# Replacements in an antibody Fv against a MarR family regulator

The target was a MarR family DNA-binding transcriptional regulator from Brevibacillus.

Target sequence: MKLDDAVGFLINNTGRSMTRFLTSAFSHMDVTTEQWSVLKGLEEEDRLTIKELSKRVGKDQANVTRISDLLERKGYLVRQPNPEDKRSSLVCLTEAGREITEQLIPIDEHVHEVALRGISKEEIAFLKQLLSKIRENVNAE

Starting heavy chain (HC) and light chain (LC), each numbered sequentially: VH: QVQLQESGPGLVKPSETLSLTCTVSGFSISSFDWHWVRQAPGKGLEWLGVIFPGGSTTYNTPFTSRLTISVDTSKNQFSLKLSSVTAADTAVYYCARIGTSEKDHWGQGTLVTVSS VL: EIVLTQSPDFQSVTPKEKVTITCRASQSIGKVLHWYQQKPDQSPKLLIKHASESMSGIPSRFSGSGSGTDFTLTINSLEAEDAATYYCQQMLKGPYTFGQGTKLEIK

This is the structural model for those sequences.
């Protein structure tokens, strides 16, 4: 099987191309694409444990902890005590984190519009279903 | 309630460094990114650069070698230094909080004239 | 860099008339375009963000539209206090850029 015919290879290469494009689009901002994922996850639902945030953004807890530490040092988020579980803390956007996220949202939307040119809404919906099925199959193992 | 005020010399000699400070009141400087914008007499607006809460900066391309934006959190101020100025740098200089989810805020502007 | 070209450069207008100002981007900027008003000897003031989102406290006679490369600011029923210079600005990509400005005067 040639590399261009392997679906896994195509998915990985597409993901790397998307990341390079998004990285370039954010080059004037002080946020990486991984940091963006965490900020966007909190913008959609704030005050999450590391476990909850990890699930939302599709990254393991160690990775999310490291990204959260970086964002906290930049002043974009803080950790607060969890009144429902003293063993964990809640990750919360600061005012600065919310504002930088609001600036990044329209840039990210433009990146996706460019990437999806010439692809219909129906094709995009089908693509999402296929990618979700692939993730389910590999995560069941 | 948020106010920005530029301060600094109104006259700078060619080849010297233009230095301005923006004092922010009614709001913490650590909470946002802050911008410098200038406007030459009779001309349009020109974006110079931004400083982010973590201290990183992004500058407009022609200014990358001459421009420094910095912050002093203890004084709730941020500043601009533009080295090696010429008559082309004569402008009204604004500090600003722009690109936010809410109302923008601008200083009143200060004219800096570069003349021998 | 992304160049924004406004039209017209200058317009003399009768009160209560409709005014249309255009901004054209040298490449697509999606909806990441803002409109500012600047009165003589004053700082700029944001009117419209993201092409069409009116800021709080801005008179309803101001509206924005467009996406991609072509954008419009409309003033329905011009008032005397609307005499100013109007700028579009993109914040999609650094360096952030402004249009050259459109000056409106009242007849």
């Amino acid at each position: 099987m040639k590399l261009d015919d392997a679906v896994g290879f195509l998915i990985n290469n597409t993901g790397r191309s998307m990341t390079r494009f998004l990285t370039s689009a954010f080059s004037h901002m002080d946020v990486t694409t991984e940091q963006w994922s965490v900020l966007k996850g909190l913008e959609e639902e704030d005050r999450l444990t590391i476990k909850e945030l990890s699930k939302r953004v599709g990254k393991d807890q160690a990775n999310v902890t490291r990204i959260s530490d970086l964002l906290e040092r930049k002043g974009y988020l803080v950790r607060q005590p969890n009144p429902e579980d003293k063993r964990s803390s809640l990750v919360c956007l600061t005012e600065a984190g919310r504002e930088i996220t609001e600036q990044l949202i329209p840039i990210d939307e433009h990146v996706h519009e460019v990437a999806l040119r010439g692809i219909s809404k129906e094709e995009i919906a089908f693509l999402k279903q296929l990618l979700s099925k692939i993730r389910e199959n590999v995560n069941a193992e | 309630q948020v106010q920005l005020q530029e301060s600094g010399p109104g006259l700078v000699k060619p080849s010297e460094t233009l230095s301005l400070t923006c004092t922010v009141s009614g709001f913490s400087i650590s909470s946002f990114d802050w911008h410098w914008v200038r406007q030459a007499p009779g001309k349009g607006l020109e974006w110079l650069g931004v400083i982010f809460p973590g201290g990183s900066t992004t500058y407009n391309t022609p200014f990358t070698s001459r421009l420094t934006i910095s912050v002093d959190t203890s004084k709730n101020q941020f500043s601009l230094k533009l080295s090696s100025v010429t008559a082309a740098d004569t402008a009204v200089y604004y500090c600003a909080r722009i690109g936010t989810s809410e109302k923008d805020h601008w200083g009143q502007g200060t004219l800096v004239t570069v003349s021998s | 860099e992304i160049v924004l070209t406004q039209s017209p450069d200058f317009q003399s207008v009768t009160p209560k008339e409709k005014v249309t100002i255009t901004c054209r981007a040298s490449q697509s900027i999606g909806k990441v375009l803002h409109w500012y008003q600047q009165k003589p000897d004053q700082s700029p003031k944001l009117l419209i963000k993201h092409a069409s989102e009116s800021m709080s406290g801005i008179p309803s006679r101001f509206s924005g539209s467009g996406s991609g490369t072509d954008f419009t600011l409309t003033i329905n029923s011009l008032e005397a206090e609307d005499a100013a210079t109007y700028y579009c600005q993109q914040m999609l990509k650094g360096p952030y850029t402004f249009g050259q400005g459109t000056k409106l005067e009242i007849k």

All structures and effects on binding were predicted by a model, not measured.

## HC T to I at position 58, G to R at 99; LC G to Q at 94, Y to V at 96

In the starting template, HC T58 and LC Y96 hydrogen-bonded to target H28, LC G94 grazed it, and HC G99 grazed target Q103. Computed binding fell sharply, so the template stayed. The model placed this mutant too uncertainly to reveal a cause.

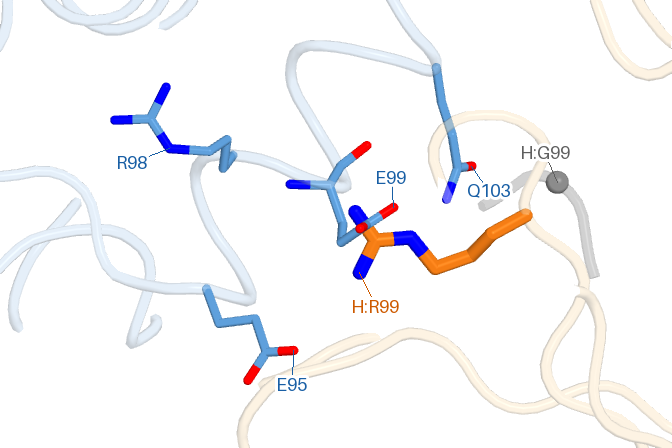
HC G to R at position 99, overlaid on the template's pose near target E95, R98, E99 and Q103, with the old residue gray, the new orange and the target blue. Here and below, any dashes link polar atoms that lie close in one sampled model; some don't hold up in repeat predictions, and the text doesn't count them.

## HC S to Y at position 56, T to N at 100; LC Y to N at 96

HC S56 hydrogen-bonded to target D30, HC T100 brushed target E99, and LC Y96 held target H28. The mutant was far less likely to bind, by the model, and was dropped. HC Y56 reached target S27, M29 and D30, while LC N96 only skimmed target H28. Hydrogen bonds from HC T58 and S101 disappeared, perhaps because the bulky tyrosine shifted the fit.

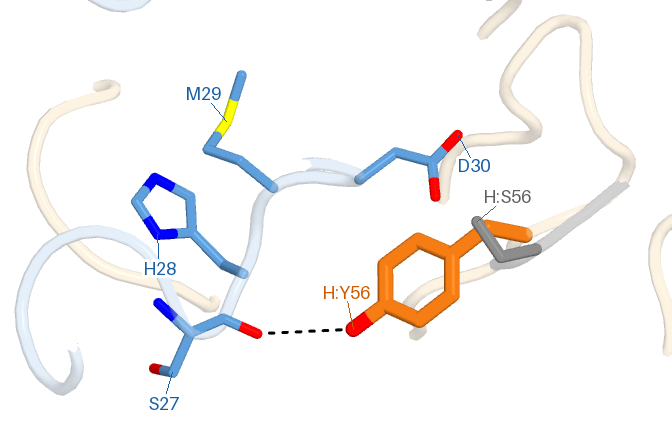
HC S to Y at position 56, beside target S27, H28, M29 and D30.

## HC S to T at position 56; LC K to G at 93, Y to P at 96

HC S56 bonded to target D30, while LC K93 grazed target H28, the partner of LC Y96. Computed binding held about level, and the template remained. HC T56 rested against target D30, and LC P96 made no stable contact. A new salt bridge between HC R97 and target E99 may have offset the lost hydrogen bonds.

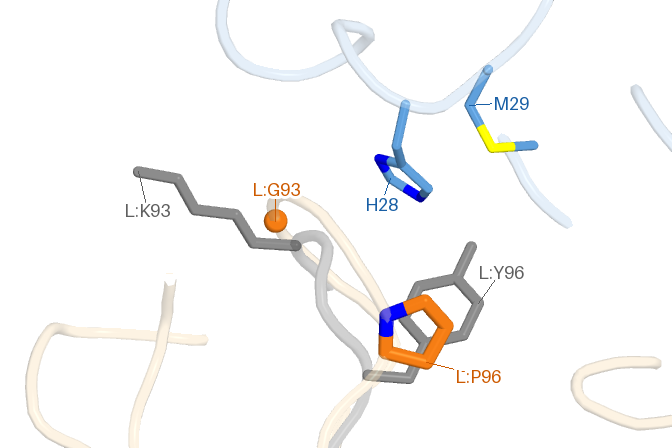
LC K to G at position 93 and Y to P at 96, near target H28 and M29.

## HC F to Y at position 32

HC F32 lay against target E95 and E99. The replacement was expected to hurt and was not kept. HC Y32 still met target E99, but both it and HC F27 lost their packing against target E95. The added hydroxyl probably disturbed how the rings sat along this helix.

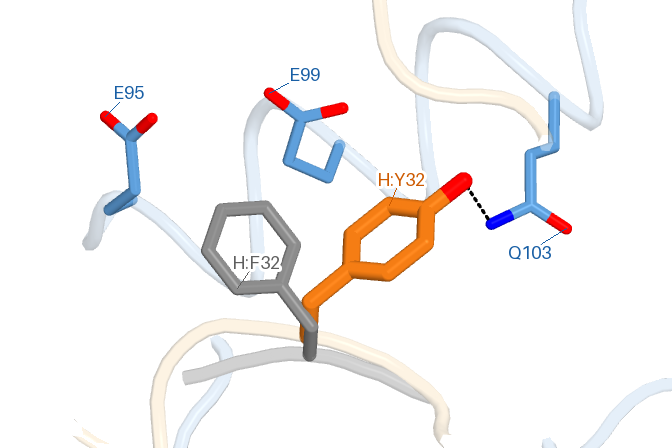
HC F to Y at position 32, with target E95, E99 and Q103.

## HC D to K at position 33, F to H at 52, S to N at 101

HC D33 and S101 hydrogen-bonded to target Q103 and E99, respectively, and HC F52 covered target M29, D30 and I100. Computed binding dropped steeply, leaving the template in place. No reliable pose emerged, so charge reversal and lost hydrophobic surface were only possible causes.

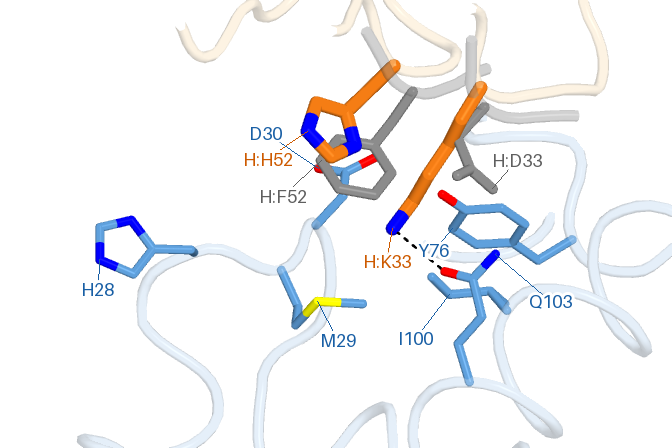
HC F to H at position 52 and D to K at 33, near target M29, D30, I100 and Q103.

## HC D to Q at position 33, I to P at 98, E to D at 102; LC M to Y at 91

HC D33 bonded to target Q103, HC I98 and E102 lacked stable contacts, and LC M91 brushed target H28 and I107. This mutant was more likely to bind, by the model, and became the template.

HC Q33 preserved the bond, while HC P98 and D102 made little or no contact. LC Y91 packed against target Q103 and I107 and hydrogen-bonded to target H28 and the Q103 backbone. Elsewhere, HC R97 paired with target E95, and HC S101 lost its bonds. The tyrosine plausibly filled underused space with a ring and a polar tip, although its contribution was not isolated.

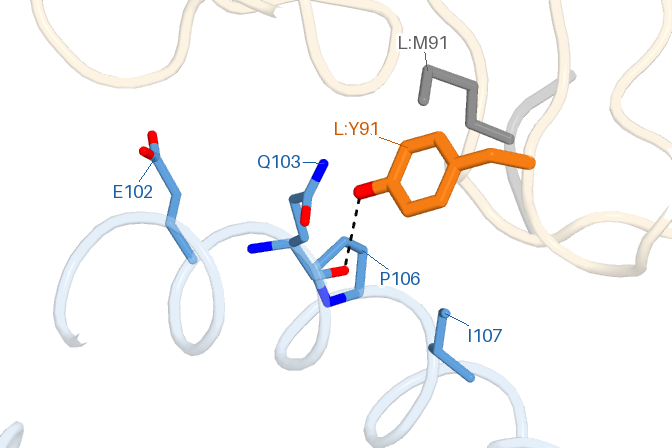
LC M to Y at position 91, among target E102, Q103, P106 and I107.

## HC S to V at position 101

HC S101 now only skimmed target E99 and E102. Computed binding went up, and the valine joined the template. Its backbone hydrogen-bonded to target E99, and it packed against target E102. The branched side chain probably suited that glutamate's nonpolar stem and steadied the loop.

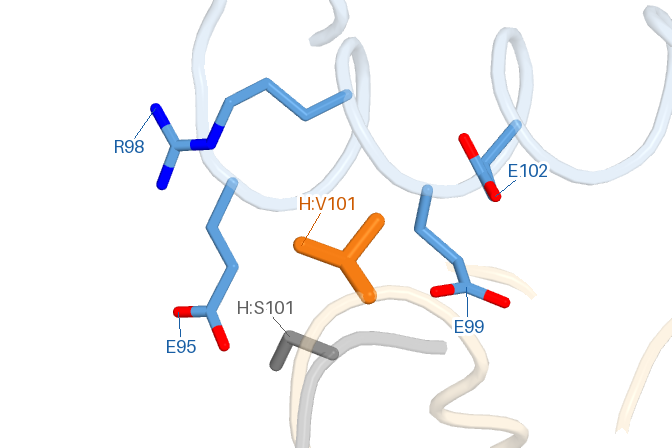
HC S to V at position 101, beside target R98, E99 and E102.

## HC S to W at position 30, F to I at 32, T to Q at 58, G to K at 99

HC F32 covered target E95, A96 and E99, while HC S30, T58 and G99 grazed target K74, H28 and E99, respectively. The combination was expected to hurt and was discarded. HC K99 formed a salt bridge with target E95 and HC Q58 met target H28, but HC W30 added little and HC I32 retained only target A96. Losing the broad ring may have outweighed the new charge pair.

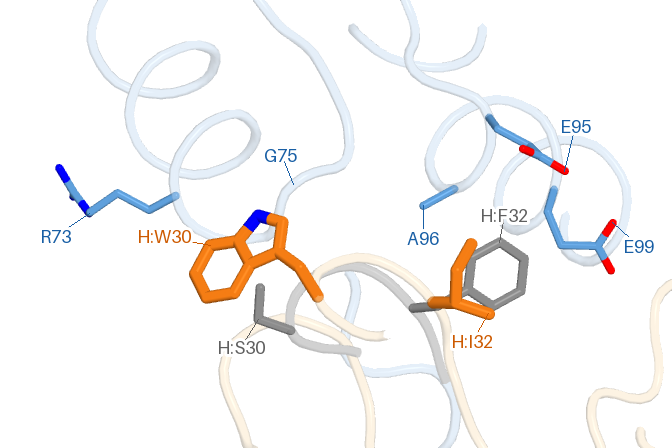
HC F to I at position 32 and S to W at 30, near target R73, E95, A96 and E99.

## HC D to A at position 104; LC G to L at 94, P to A at 95

LC G94 brushed target H28, and the other two had no lasting contact. By the model, the mutant was about as likely to bind as the template, which stayed. LC L94 packed against target H28, while neither alanine engaged. Gains and losses among the HC contacts may have cancelled out.

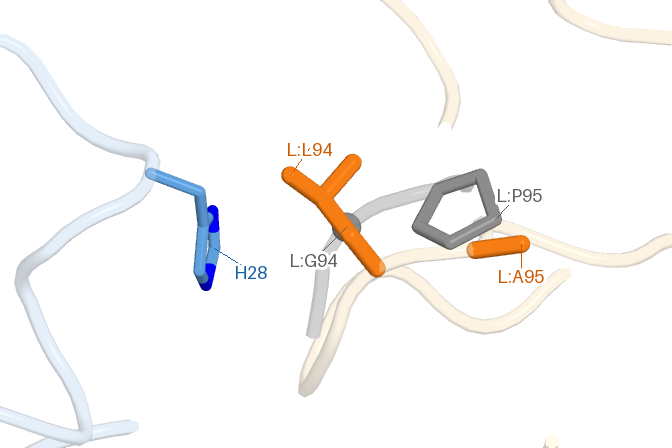
LC G to L at position 94 and P to A at 95, with target H28.

## HC F to Y at position 32; LC Y to F at 91, L to T at 92

HC F32 lay over target E95, A96 and E99. LC Y91 and L92 both contacted target H28 and I107, and reached target Q103 and H110, respectively. Computed binding went down, and the template was retained. HC Y32 bonded to target E95 but left A96. LC F91, lacking the hydroxyl, lost the bond to target Q103, and neither new LC residue packed against target I107. Any of these losses could have contributed.

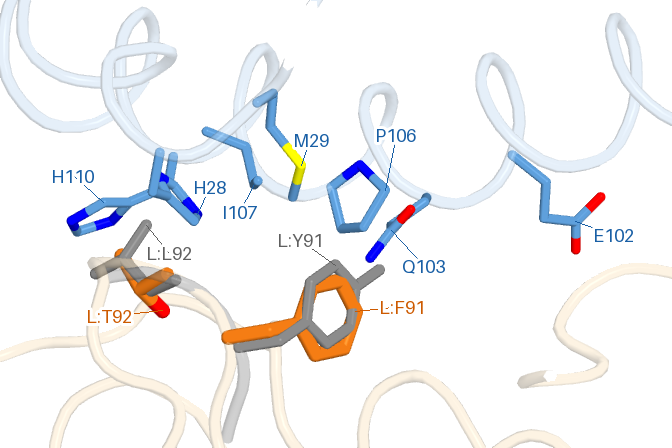
LC Y to F at position 91 and L to T at 92, near target H28, Q103, I107 and H110.

## HC Q to T at position 33, F to R at 52; LC S to L at 28

HC Q33 bonded to target Q103, HC F52 covered target H28, M29 and D30, and LC S28 grazed target H110. The model made this mutant less likely to bind, so it was set aside. HC R52 bonded to the target H28 backbone and LC L28 stayed peripheral, but HC T33 and LC Y91 lacked the bonds to target Q103. Threonine was perhaps too short to reach.

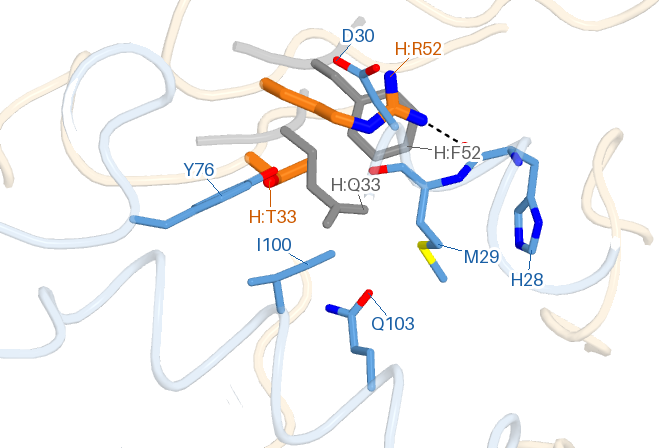
HC F to R at position 52 and Q to T at 33, near target H28, M29, Y76 and Q103.

## LC K to Q at position 93, G to L at 94, P to A at 95

LC K93 and G94 lightly touched target H28, and LC P95 had no stable partner. Computed binding rose, making this the template. LC L94 packed against target H28, HC F52 reached target I100, and HC G54 and T58 bonded to the target backbone at K74 and H28.

The same leucine and alanine had made little difference alongside HC D to A at position 104. The gain therefore seemed to require LC Q93, retention of HC D104, or both. LC Q93 still only grazed the target, so its contacts offered no explanation.

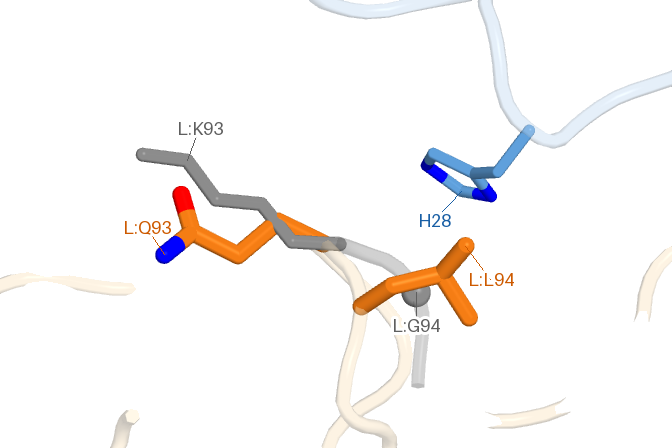
LC G to L at position 94 and K to Q at 93, beside target H28.

## HC F to N at position 27, G to A at 99; LC Y to Q at 91

HC F27 rested on target E95, HC G99 skimmed target E99, and LC Y91 held target Q103 and I107. These replacements were expected to hurt and were not adopted. Neither new HC residue kept a steady contact, and LC Q91 merely brushed target H28 and I107. Flexible glutamine was probably a poor substitute for the ring.

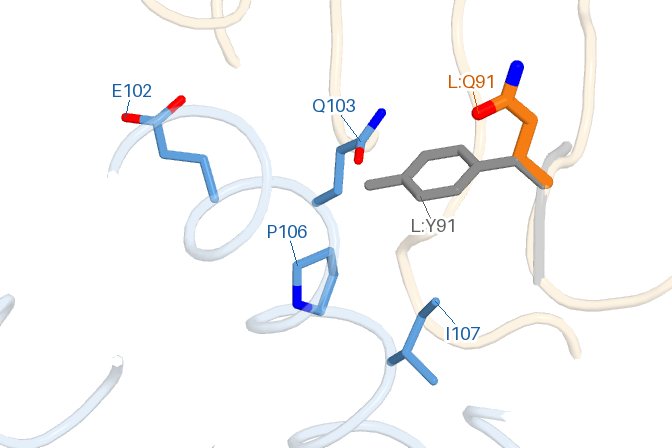
LC Y to Q at position 91, among target E102, Q103, P106 and I107.

## HC F to L at position 27, G to S at 54; LC S to G at 28

HC F27 touched target E95, HC G54 shared a backbone hydrogen bond with target K74, and LC S28 grazed target H110. Computed binding hardly moved, and the template stood. HC S54 added a bond to target D30, perhaps balancing contacts lost at HC positions 27, 32 and 97.

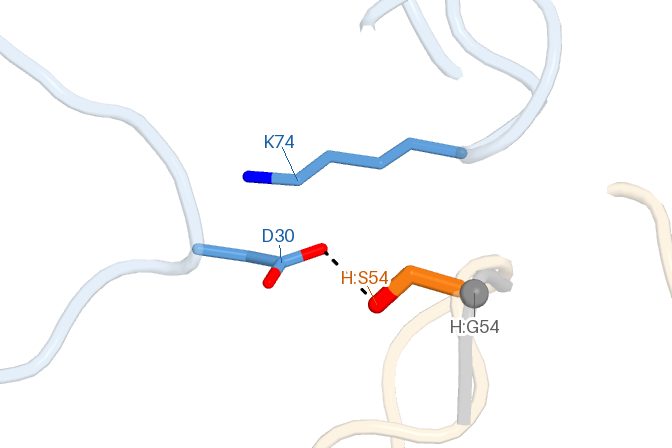
HC G to S at position 54, with target D30 and K74.

## HC F to N at position 52

HC F52 spanned target M29, D30 and I100. The mutant was less likely to bind, by the model, so phenylalanine stayed. HC N52 retained only target D30, and HC G54 and T58 lost their bonds to the target backbone. A small polar amide apparently could not cover the hydrophobic methionine and isoleucine.

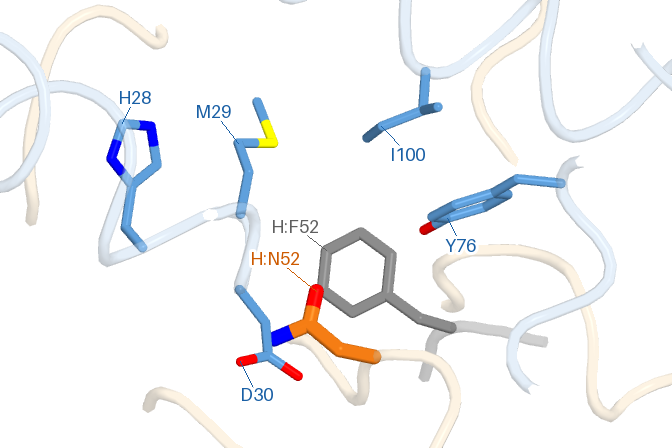
HC F to N at position 52, near target M29, D30 and I100.

## HC F to R at position 32, F to N at 52; LC V to L at 32, Y to R at 96

The HC phenylalanines covered the patches around target A96 and M29, LC V32 met target P106 and I107, and LC Y96 held target H28. Computed binding plunged, and the template was kept. The pose was too uncertain to interpret, though removing three aromatic rings plausibly cost much of the packing.

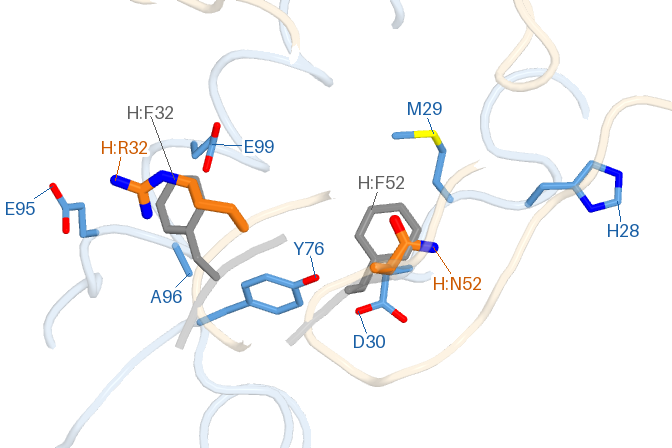
HC F to R at position 32 and F to N at 52, near target M29, D30, E95, A96 and E99.

## The final design and what the predictions favored

The best design carried HC Q33, P98, V101 and D102 with LC Y91, Q93, L94 and A95. By the model, it was far more likely to bind than the start, and its interface was confidently predicted.

Final sequences: VH: QVQLQESGPGLVKPSETLSLTCTVSGFSISSFQWHWVRQAPGKGLEWLGVIFPGGSTTYNTPFTSRLTISVDTSKNQFSLKLSSVTAADTAVYYCARPGTVDKDHWGQGTLVTVSS VL: EIVLTQSPDFQSVTPKEKVTITCRASQSIGKVLHWYQQKPDQSPKLLIKHASESMSGIPSRFSGSGSGTDFTLTINSLEAEDAATYYCQQYLQLAYTFGQGTKLEIK

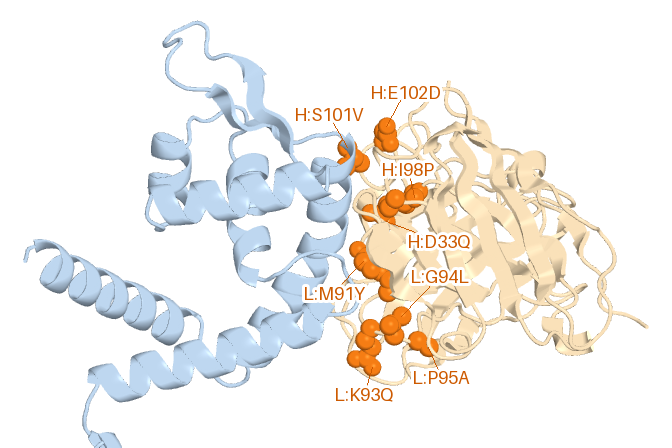
The final complex, with the target pale blue, the binder pale orange and side chains differing from the start as orange spheres.

The predictions favored phenylalanine at HC 32, against target E95, A96 and E99, and at HC 52, over target M29 and I100. They also preferred valine to serine at HC 101, beside target E102. Single replacements supported all three choices.

Evidence from combined replacements was less direct. It favored tyrosine at LC 91 and a hydrogen-bonding side chain such as glutamine at HC 33, both engaging target Q103, with leucines at LC 92 and 94 against target I107 and H28, respectively. Small hydroxyl-bearing residues suited HC 56, near target D30. LC Y96 bonded to target H28, although one mutant lost it without a predicted penalty.

The predictions argued against adding a hydroxyl to HC F32, putting polar residues at HC 52, or trading established packing for a new salt bridge or hydrogen bond. Even along its acidic helix, this target appeared to prefer closely fitted nonpolar side chains supported by hydrogen bonds.